Biochemist: The target is an isochorismatase family protein from Priestia.

Target sequence: MYKNVKIFRKNKETENHLKENKIEKVVIVGLTTPHYVSTFTRMSDNLGFETYLVSDATAAFAIKGADHAYYPAEQIHTVSLATLDNEFAKVLTTEELIKKLNLTEAIQSY

Starting minibinder sequence: MPRLEIDPDGNELFIQNEDGEAYLIRRDPEDPKRFSLYRVIESEDGVEYEPLRPDTINFTKLYLLARIMSEEPEVEIALGKQGTIAFLLR

The predicted pose of the binder on its target:
Amino acid sequence: MYKNVKIFRKNKETENHLKENKIEKVVIVGLTTPHYVSTFTRMSDNLGFETYLVSDATAAFAIKGADHAYYPAEQIHTVSLATLDNEFAKVLTTEELIKKLNLTEAIQSY
Amino acid sequence: MPRLEIDPDGNELFIQNEDGEAYLIRRDPEDPKRFSLYRVIESEDGVEYEPLRPDTINFTKLYLLARIMSEEPEVEIALGKQGTIAFLLR
């Protein structure tokens, strides 16, 4: 079952669903590190979830700033992670996450 | 109509969020460690794939985690804007 959960809105239906299913942990991956990944991370932590952000399963694009400078994707990604780590999420690699959550059965095949 | 579609052969990952924004991540057939990212544009004339900036960051781990988590019976998947994916665990 797939659900687009803008879970960081104060929506009682969404909040009740998560509580009724006893969700405690949120793992965030995907695109883009400085934008909605960051937004989702901050809101997940604000709602009280144990929040993990996977550094090698998120990515950023290069950005041209208001100063017209070009900021490379790697720099955007690294800085974005730095602003979130230990404040809103535990930033870790895929390997570290899999070990921490005991998801090892599938990994050894890949 | 949010959805996450995972190719069982490991070649594609499709993400569509609640706003209808859709992204396709596809393995490079000439370099299996590389993935290309596309915005998927549906129109009356069909489906178009707009390549986004070549992403030199390897997305292999995103695919791996998405597959692992989609197969876990107690994990819920939430899709956010712009290709963000959240796995919800107990």

Structural biologist: All the structures and binding outcomes here are computed predictions, not measurements.

Biochemist: Is the L88F variant a stronger binder than the starting design, or a weaker one?

Structural biologist: A stronger one, as predicted. Binder Leu88, in the last strand, touches target Ile23 and Val26. Phenylalanine keeps both and also reaches Phe8, Leu18 and Phe40, so the larger ring probably fills this hydrophobic patch more fully. L88F is carried forward.

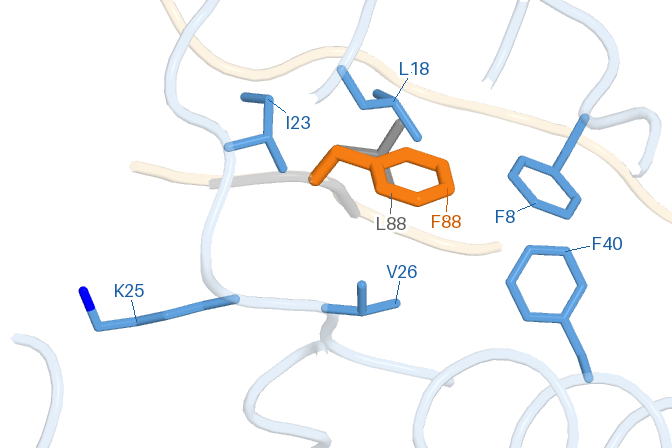
L88F near target Phe8, Leu18, Ile23, Val26 and Phe40, with the old side chain gray, the new one orange and target residues blue. The close-ups each come from a single predicted structure, whose polar contacts are dashed; the text goes by what most predictions agree on, which may be fewer bonds.

Biochemist: Which way does binding move with Q82N?

Structural biologist: Downward, in the prediction. The binder's loop residue Gln82 rests against target His35 and Tyr36 and hydrogen-bonds to the Tyr36 backbone. Asparagine, one carbon shorter, only grazes target Leu31 and Thr32. It may keep a polar group at the interface without the reach to pair it.

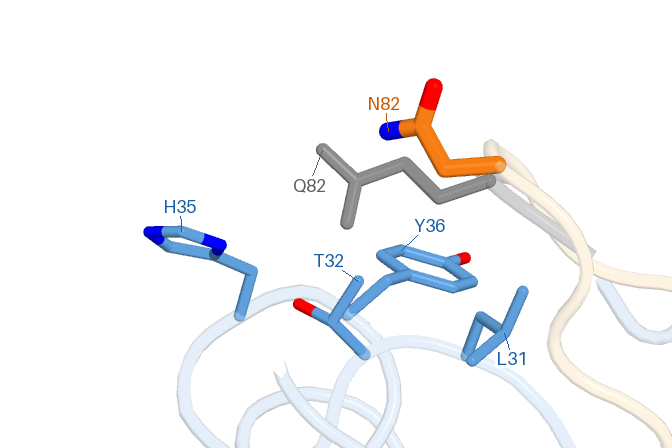
Q82N with target Leu31, Thr32, His35 and Tyr36.

Biochemist: Does K81M favor binding or disfavor it?

Structural biologist: It is predicted to disfavor it. Binder Lys81, in a strand, lies against target Tyr36, and so does methionine. The charge is gone, as is a separate contact between binder Asp55 and target Ala73, but the contacts give no clear explanation.

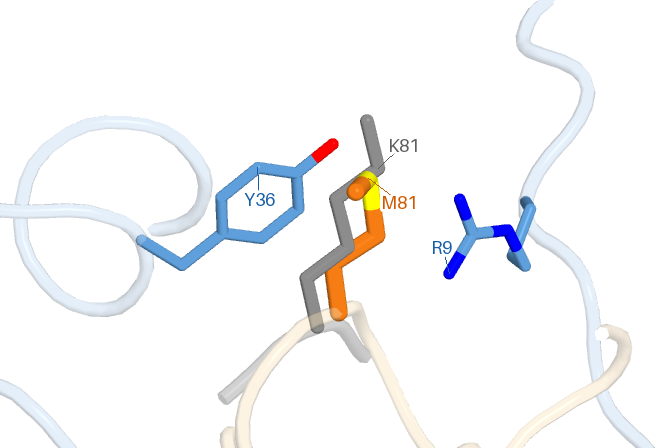
K81M with target Arg9 and Tyr36.

Biochemist: Does L65R/A86F leave binding unchanged?

Structural biologist: No, predicted binding falls sharply. Binder Leu65, in the helix, nestles against target Val54, Thr94 and Leu97. Arginine hydrogen-bonds to the Thr94 backbone but loses Val54. In the binder's last strand, Ala86 touches only target Phe40, while phenylalanine adds Phe8 and Ile28. A charge in nonpolar surroundings could be costly, or the ring could be too bulky; this pair cannot separate the two.

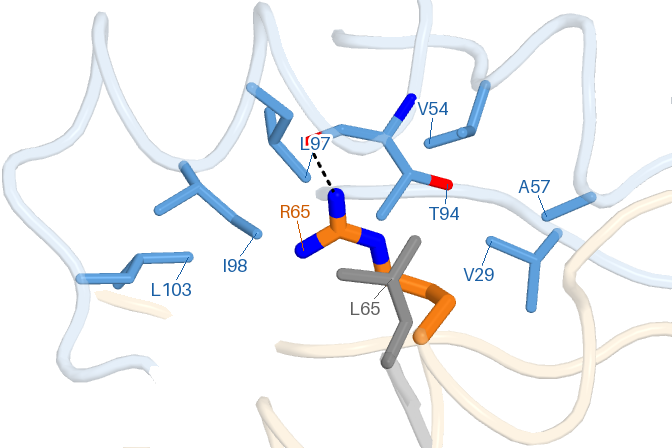
L65R with target residues including Val54, Thr94 and Leu97.

Biochemist: Is binding impaired by L79F?

Structural biologist: Yes, severely, by the prediction. Binder Leu79, in a strand, touches target Val5. Phenylalanine keeps that contact and gains backbone hydrogen bonds to target Lys6 and Phe8, while binder Gln82 loses its packing against target Tyr36. The ring may shift its neighbors, but the contacts hardly account for so large a drop.

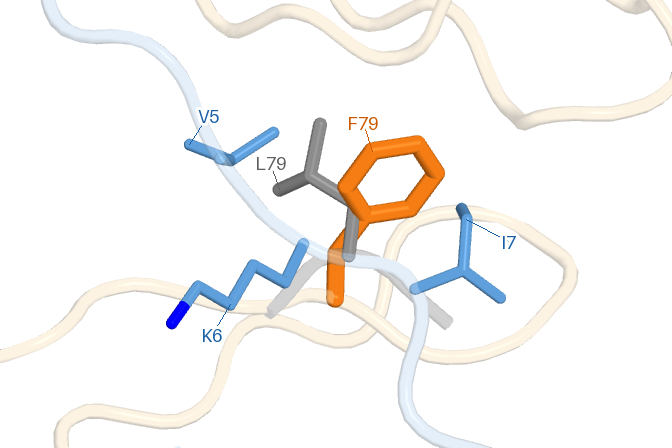
L79F with target Val5, Lys6 and Ile7.

Biochemist: Is the T56E variant a weaker or stronger partner for the target?

Structural biologist: Neither, as modelled. The binder's loop residue Thr56 touches target Glu74, whereas glutamate finds no lasting contact. That suggests the threonine contributes little. The best design so far still carries only L88F.

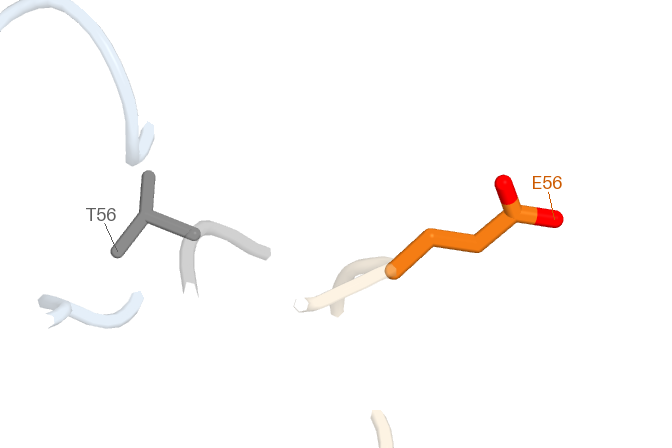
T56E, with the old binder laid onto the new pose and no target residue close enough to draw.

Biochemist: Does L89N make a stronger binder than the best design so far, or a weaker one?

Structural biologist: A much weaker one is predicted. Binder Leu89 pairs its backbone with target Glu24 and Lys25 and lays its side chain against Val27. Asparagine keeps the backbone bonds but loses Val27. Strand pairing alone seems insufficient without a nonpolar side chain covering it.

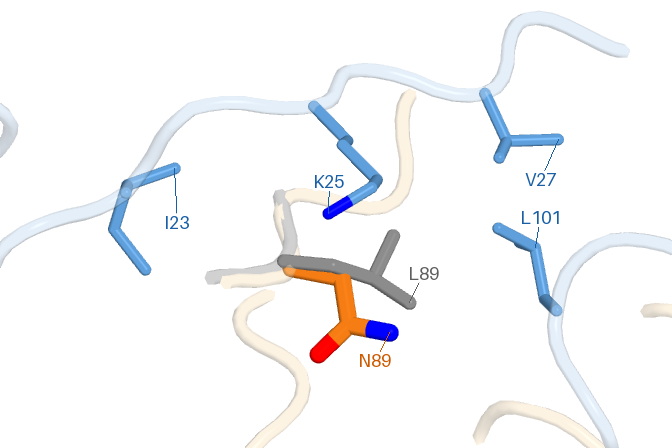
L89N with target Ile23, Lys25, Val27 and Leu101.

Biochemist: In which direction, if any, does E18K/L89Q shift binding?

Structural biologist: Steeply downward, in the prediction. The binder's loop residue Glu18 forms a salt bridge with target Arg9; lysine, now of like charge, merely brushes it. Glutamine at binder position 89 keeps the backbone pairing but, like asparagine, loses target Val27. Either substitution could hurt, and the cost of losing the salt bridge is not isolated.

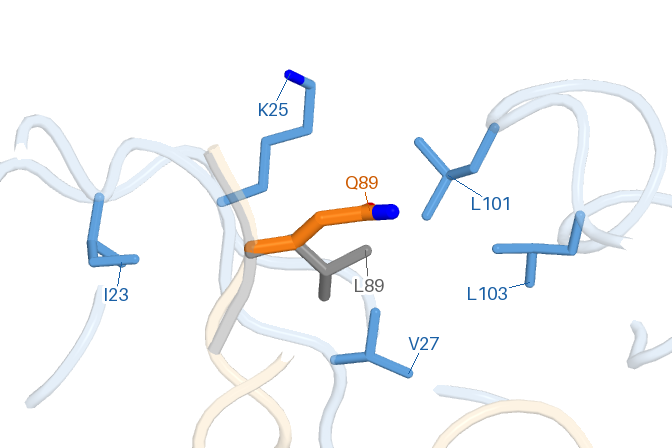
L89Q with target residues including Lys25, Val27 and Leu101.

Biochemist: Does L52I/I77M help binding or hinder it?

Structural biologist: It is expected to hinder it. At binder loop position 52, isoleucine touches target Phe61 just as leucine does. At strand position 77, methionine keeps isoleucine's contact with target Val5 and adds a backbone hydrogen bond to Lys6. Both alter side-chain branching, but the contacts explain neither the decline nor which substitution causes it.

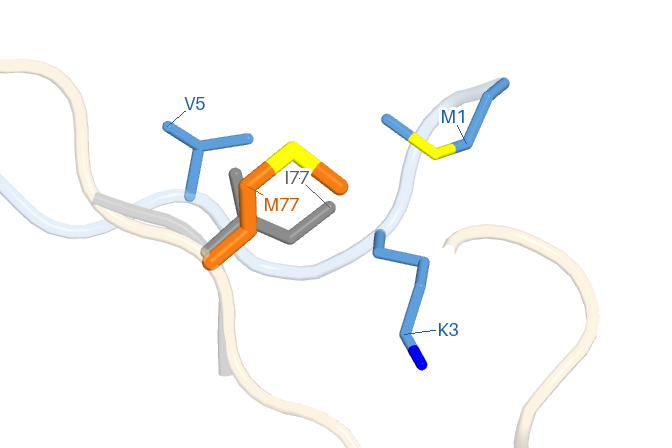
I77M with target Met1, Lys3 and Val5.

Biochemist: Does binding stay the same with Q82G/A86L?

Structural biologist: No, predicted binding goes up. Glycine at binder position 82 gives up glutamine's hold on target His35 and Tyr36, only skimming Leu31 and Tyr36. Leucine at 86 extends alanine's contact with target Phe40 to Phe8, Val26 and Ile28. Leucine may fill hydrophobic space, and glycine may let the loop turn more easily without stranding an amide, but neither is tested alone. Both join L88F in the best design so far.

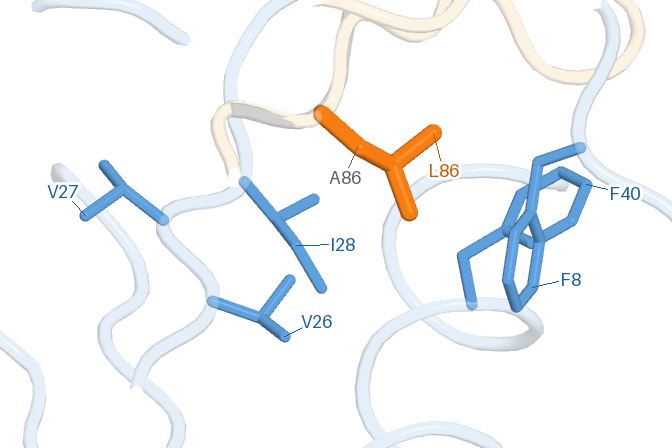
A86L with target residues including Phe8, Val26, Ile28 and Phe40.

Biochemist: Is binding impaired by E5L/L62I?

Structural biologist: No, it is predicted to be preserved. In the binder's first strand, Glu5 touches target Tyr2, and leucine adds Asn4. In the helix, Leu62 meets target Val29, Gly30 and Ala57, whereas isoleucine keeps only Ala57. The effects may be small or may cancel. Neither substitution is kept.

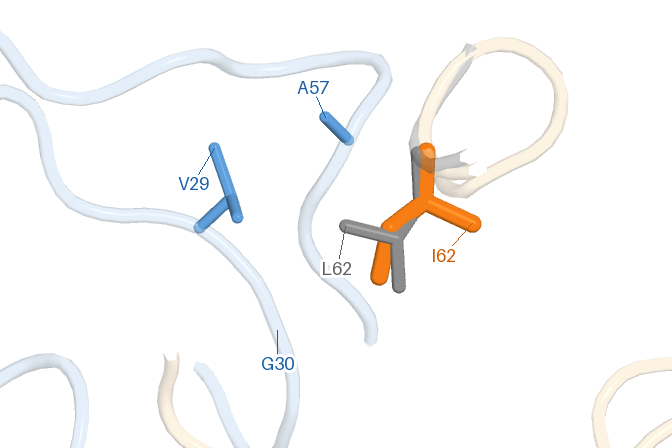
L62I with target Val29, Gly30 and Ala57.

Biochemist: Is the L37A variant a weaker or stronger partner?

Structural biologist: Weaker, according to the prediction. Binder Leu37, in a strand, sits against target Leu31 and Phe61. Alanine holds on to neither, and binder Tyr23 also loses target Leu31. Shortening the side chain probably leaves a gap in a small hydrophobic cluster.

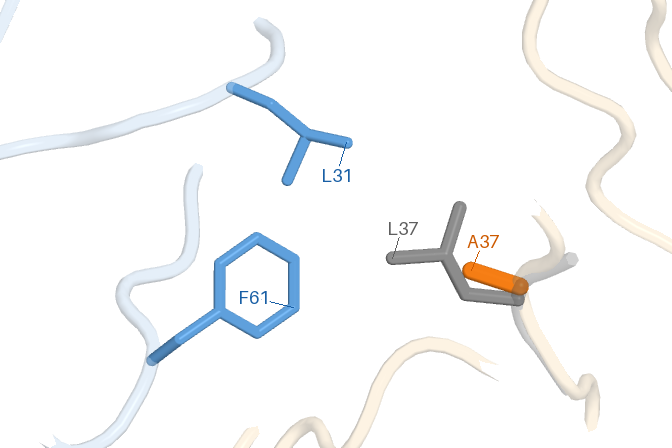
L37A with target Leu31 and Phe61.

Biochemist: Which better describes F59A/I68L, stronger or weaker than the best design so far?

Structural biologist: Weaker, as computed. The binder's loop residue Phe59 covers target Ala59, and alanine makes no stable contact. In the helix, leucine at 68 retains isoleucine's contacts with target Leu103 and Ile107 and adds Ile98. Removing the ring seems the likelier cause, though the substitutions are not separated.

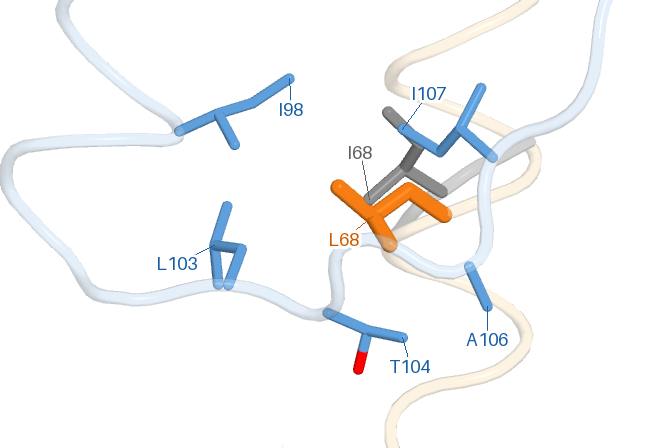
I68L with target residues including Ile98, Leu103 and Ile107.

Biochemist: Which way does I57P move binding?

Structural biologist: In neither direction, by the prediction. In the best design so far, the binder's loop residue Ile57 has no consistent target contact, and proline just grazes target Asp56. A few other contacts rearrange, but this loop seems to tolerate a more rigid residue. Isoleucine stays.

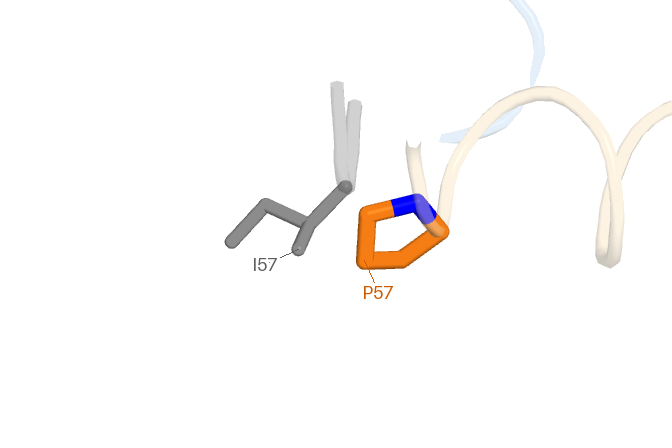
I57P, with no target residue close enough to draw.

Biochemist: Does K81W favor binding or disfavor it?

Structural biologist: The prediction is that it disfavors it. Tryptophan keeps the lysine's contact with target Tyr36 and adds Phe40, but binder Thr84 loses its hydrogen bond to the target's Val37 backbone. Bulk may play a part. Since methionine also fares worse, the shared loss of lysine's charge may matter, although no salt bridge appears.

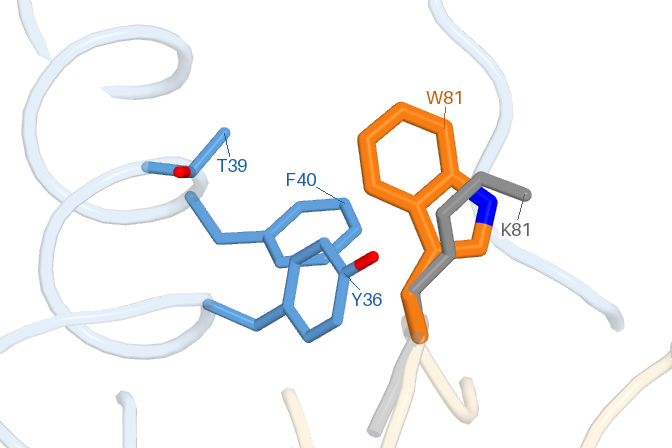
K81W with target Tyr36, Thr39 and Phe40.

Biochemist: Does I77Y leave binding unchanged?

Structural biologist: No, computed binding drops a long way. Tyrosine touches target Lys3 and Val5, as binder Ile77 now does, but the backbone hydrogen bond to target Lys6 disappears. So does the one between binder Leu79 and target Phe8. The ring probably disturbs the pairing of this strand with the target's N-terminal segment.

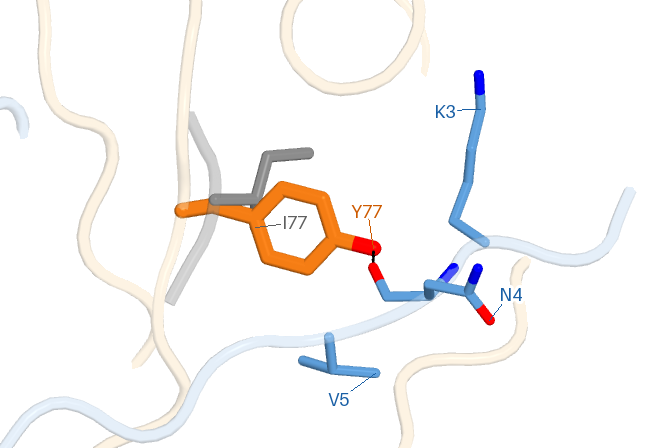
I77Y with target Lys3, Asn4 and Val5.

Biochemist: Is binding impaired by F87W?

Structural biologist: Yes, in the prediction. Binder Phe87 pairs its backbone with target Val27 and lies over Val27 and Val29, and tryptophan does the same. However, the binder's helix loses contacts: Leu62 with target Gly30, Met69 with Val27, and Ser70 with Lys3. The larger ring may nudge that helix away.

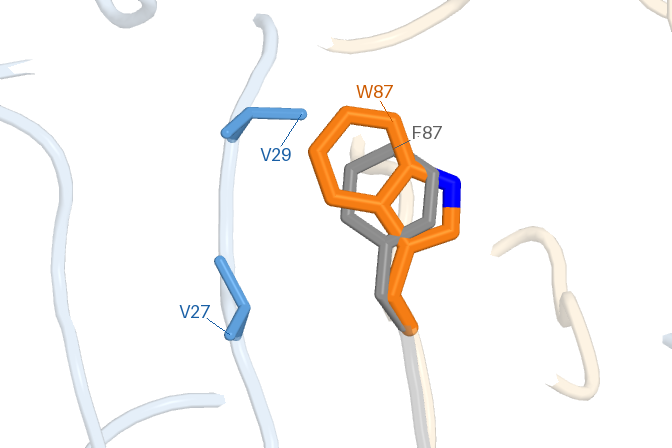
F87W with target Val27 and Val29.

Biochemist: Is the L86Q variant a weaker or stronger partner for the target?

Structural biologist: Weaker, as modelled. Binder Leu86 touches target Phe8, Val26, Ile28 and Phe40, while glutamine keeps only Phe40. The salt bridge between binder Glu18 and target Arg9 also goes. The two side chains are of similar size, so this patch probably needs leucine's nonpolar character.

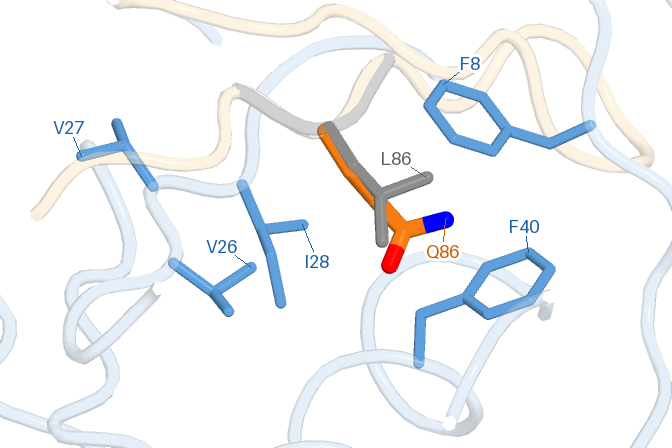
L86Q with target residues including Phe8, Val26, Ile28 and Phe40.

Biochemist: Which design is best overall?

Structural biologist: The one carrying Q82G/A86L/L88F. It is predicted to bind far better than the starting design, with a confidently modelled interface.

Final sequence: MPRLEIDPDGNELFIQNEDGEAYLIRRDPEDPKRFSLYRVIESEDGVEYEPLRPDTINFTKLYLLARIMSEEPEVEIALGKGGTILFFLR

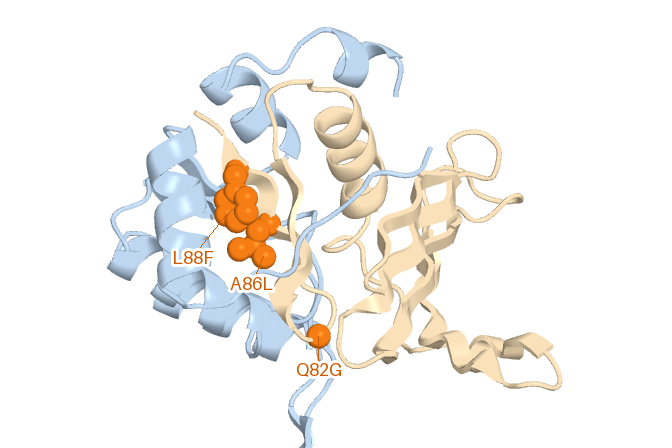
The final complex, with the target pale blue, the binder pale orange and side chains that differ from the start as orange spheres.

Biochemist: What does this target want from a binder?

Structural biologist: The predictions favor a binder strand, residues 84 to 89, paired along the target's backbone from Glu24 to Leu31, with well-fitted hydrophobic side chains on both faces. On one face, binder Leu86 and Phe88 fill the patch around target Phe8 and Val26. On the other, binder Phe87 and Leu89 suit the surface around target Val27. Glycine at binder position 82 works alongside Leu86.

Around that strand, they favor aliphatic Ile77 and Leu79 of the binder against target Val5, binder Lys81 beside target Tyr36, and binder Leu37 against target Leu31 and Phe61. Binder Leu65, Phe59 and Glu18 also look worth keeping, though each changes only as part of a pair. Binder positions 56 and 57 appear more forgiving.

The predictions argue against polar amides at binder positions 86 and 89, asparagine at 82, alanine at 37, aromatic rings at 77 and 79, tryptophan at 87, and methionine or tryptophan at 81. Extra bulk seems to pay only where there is hydrophobic space to fill without disturbing neighboring contacts.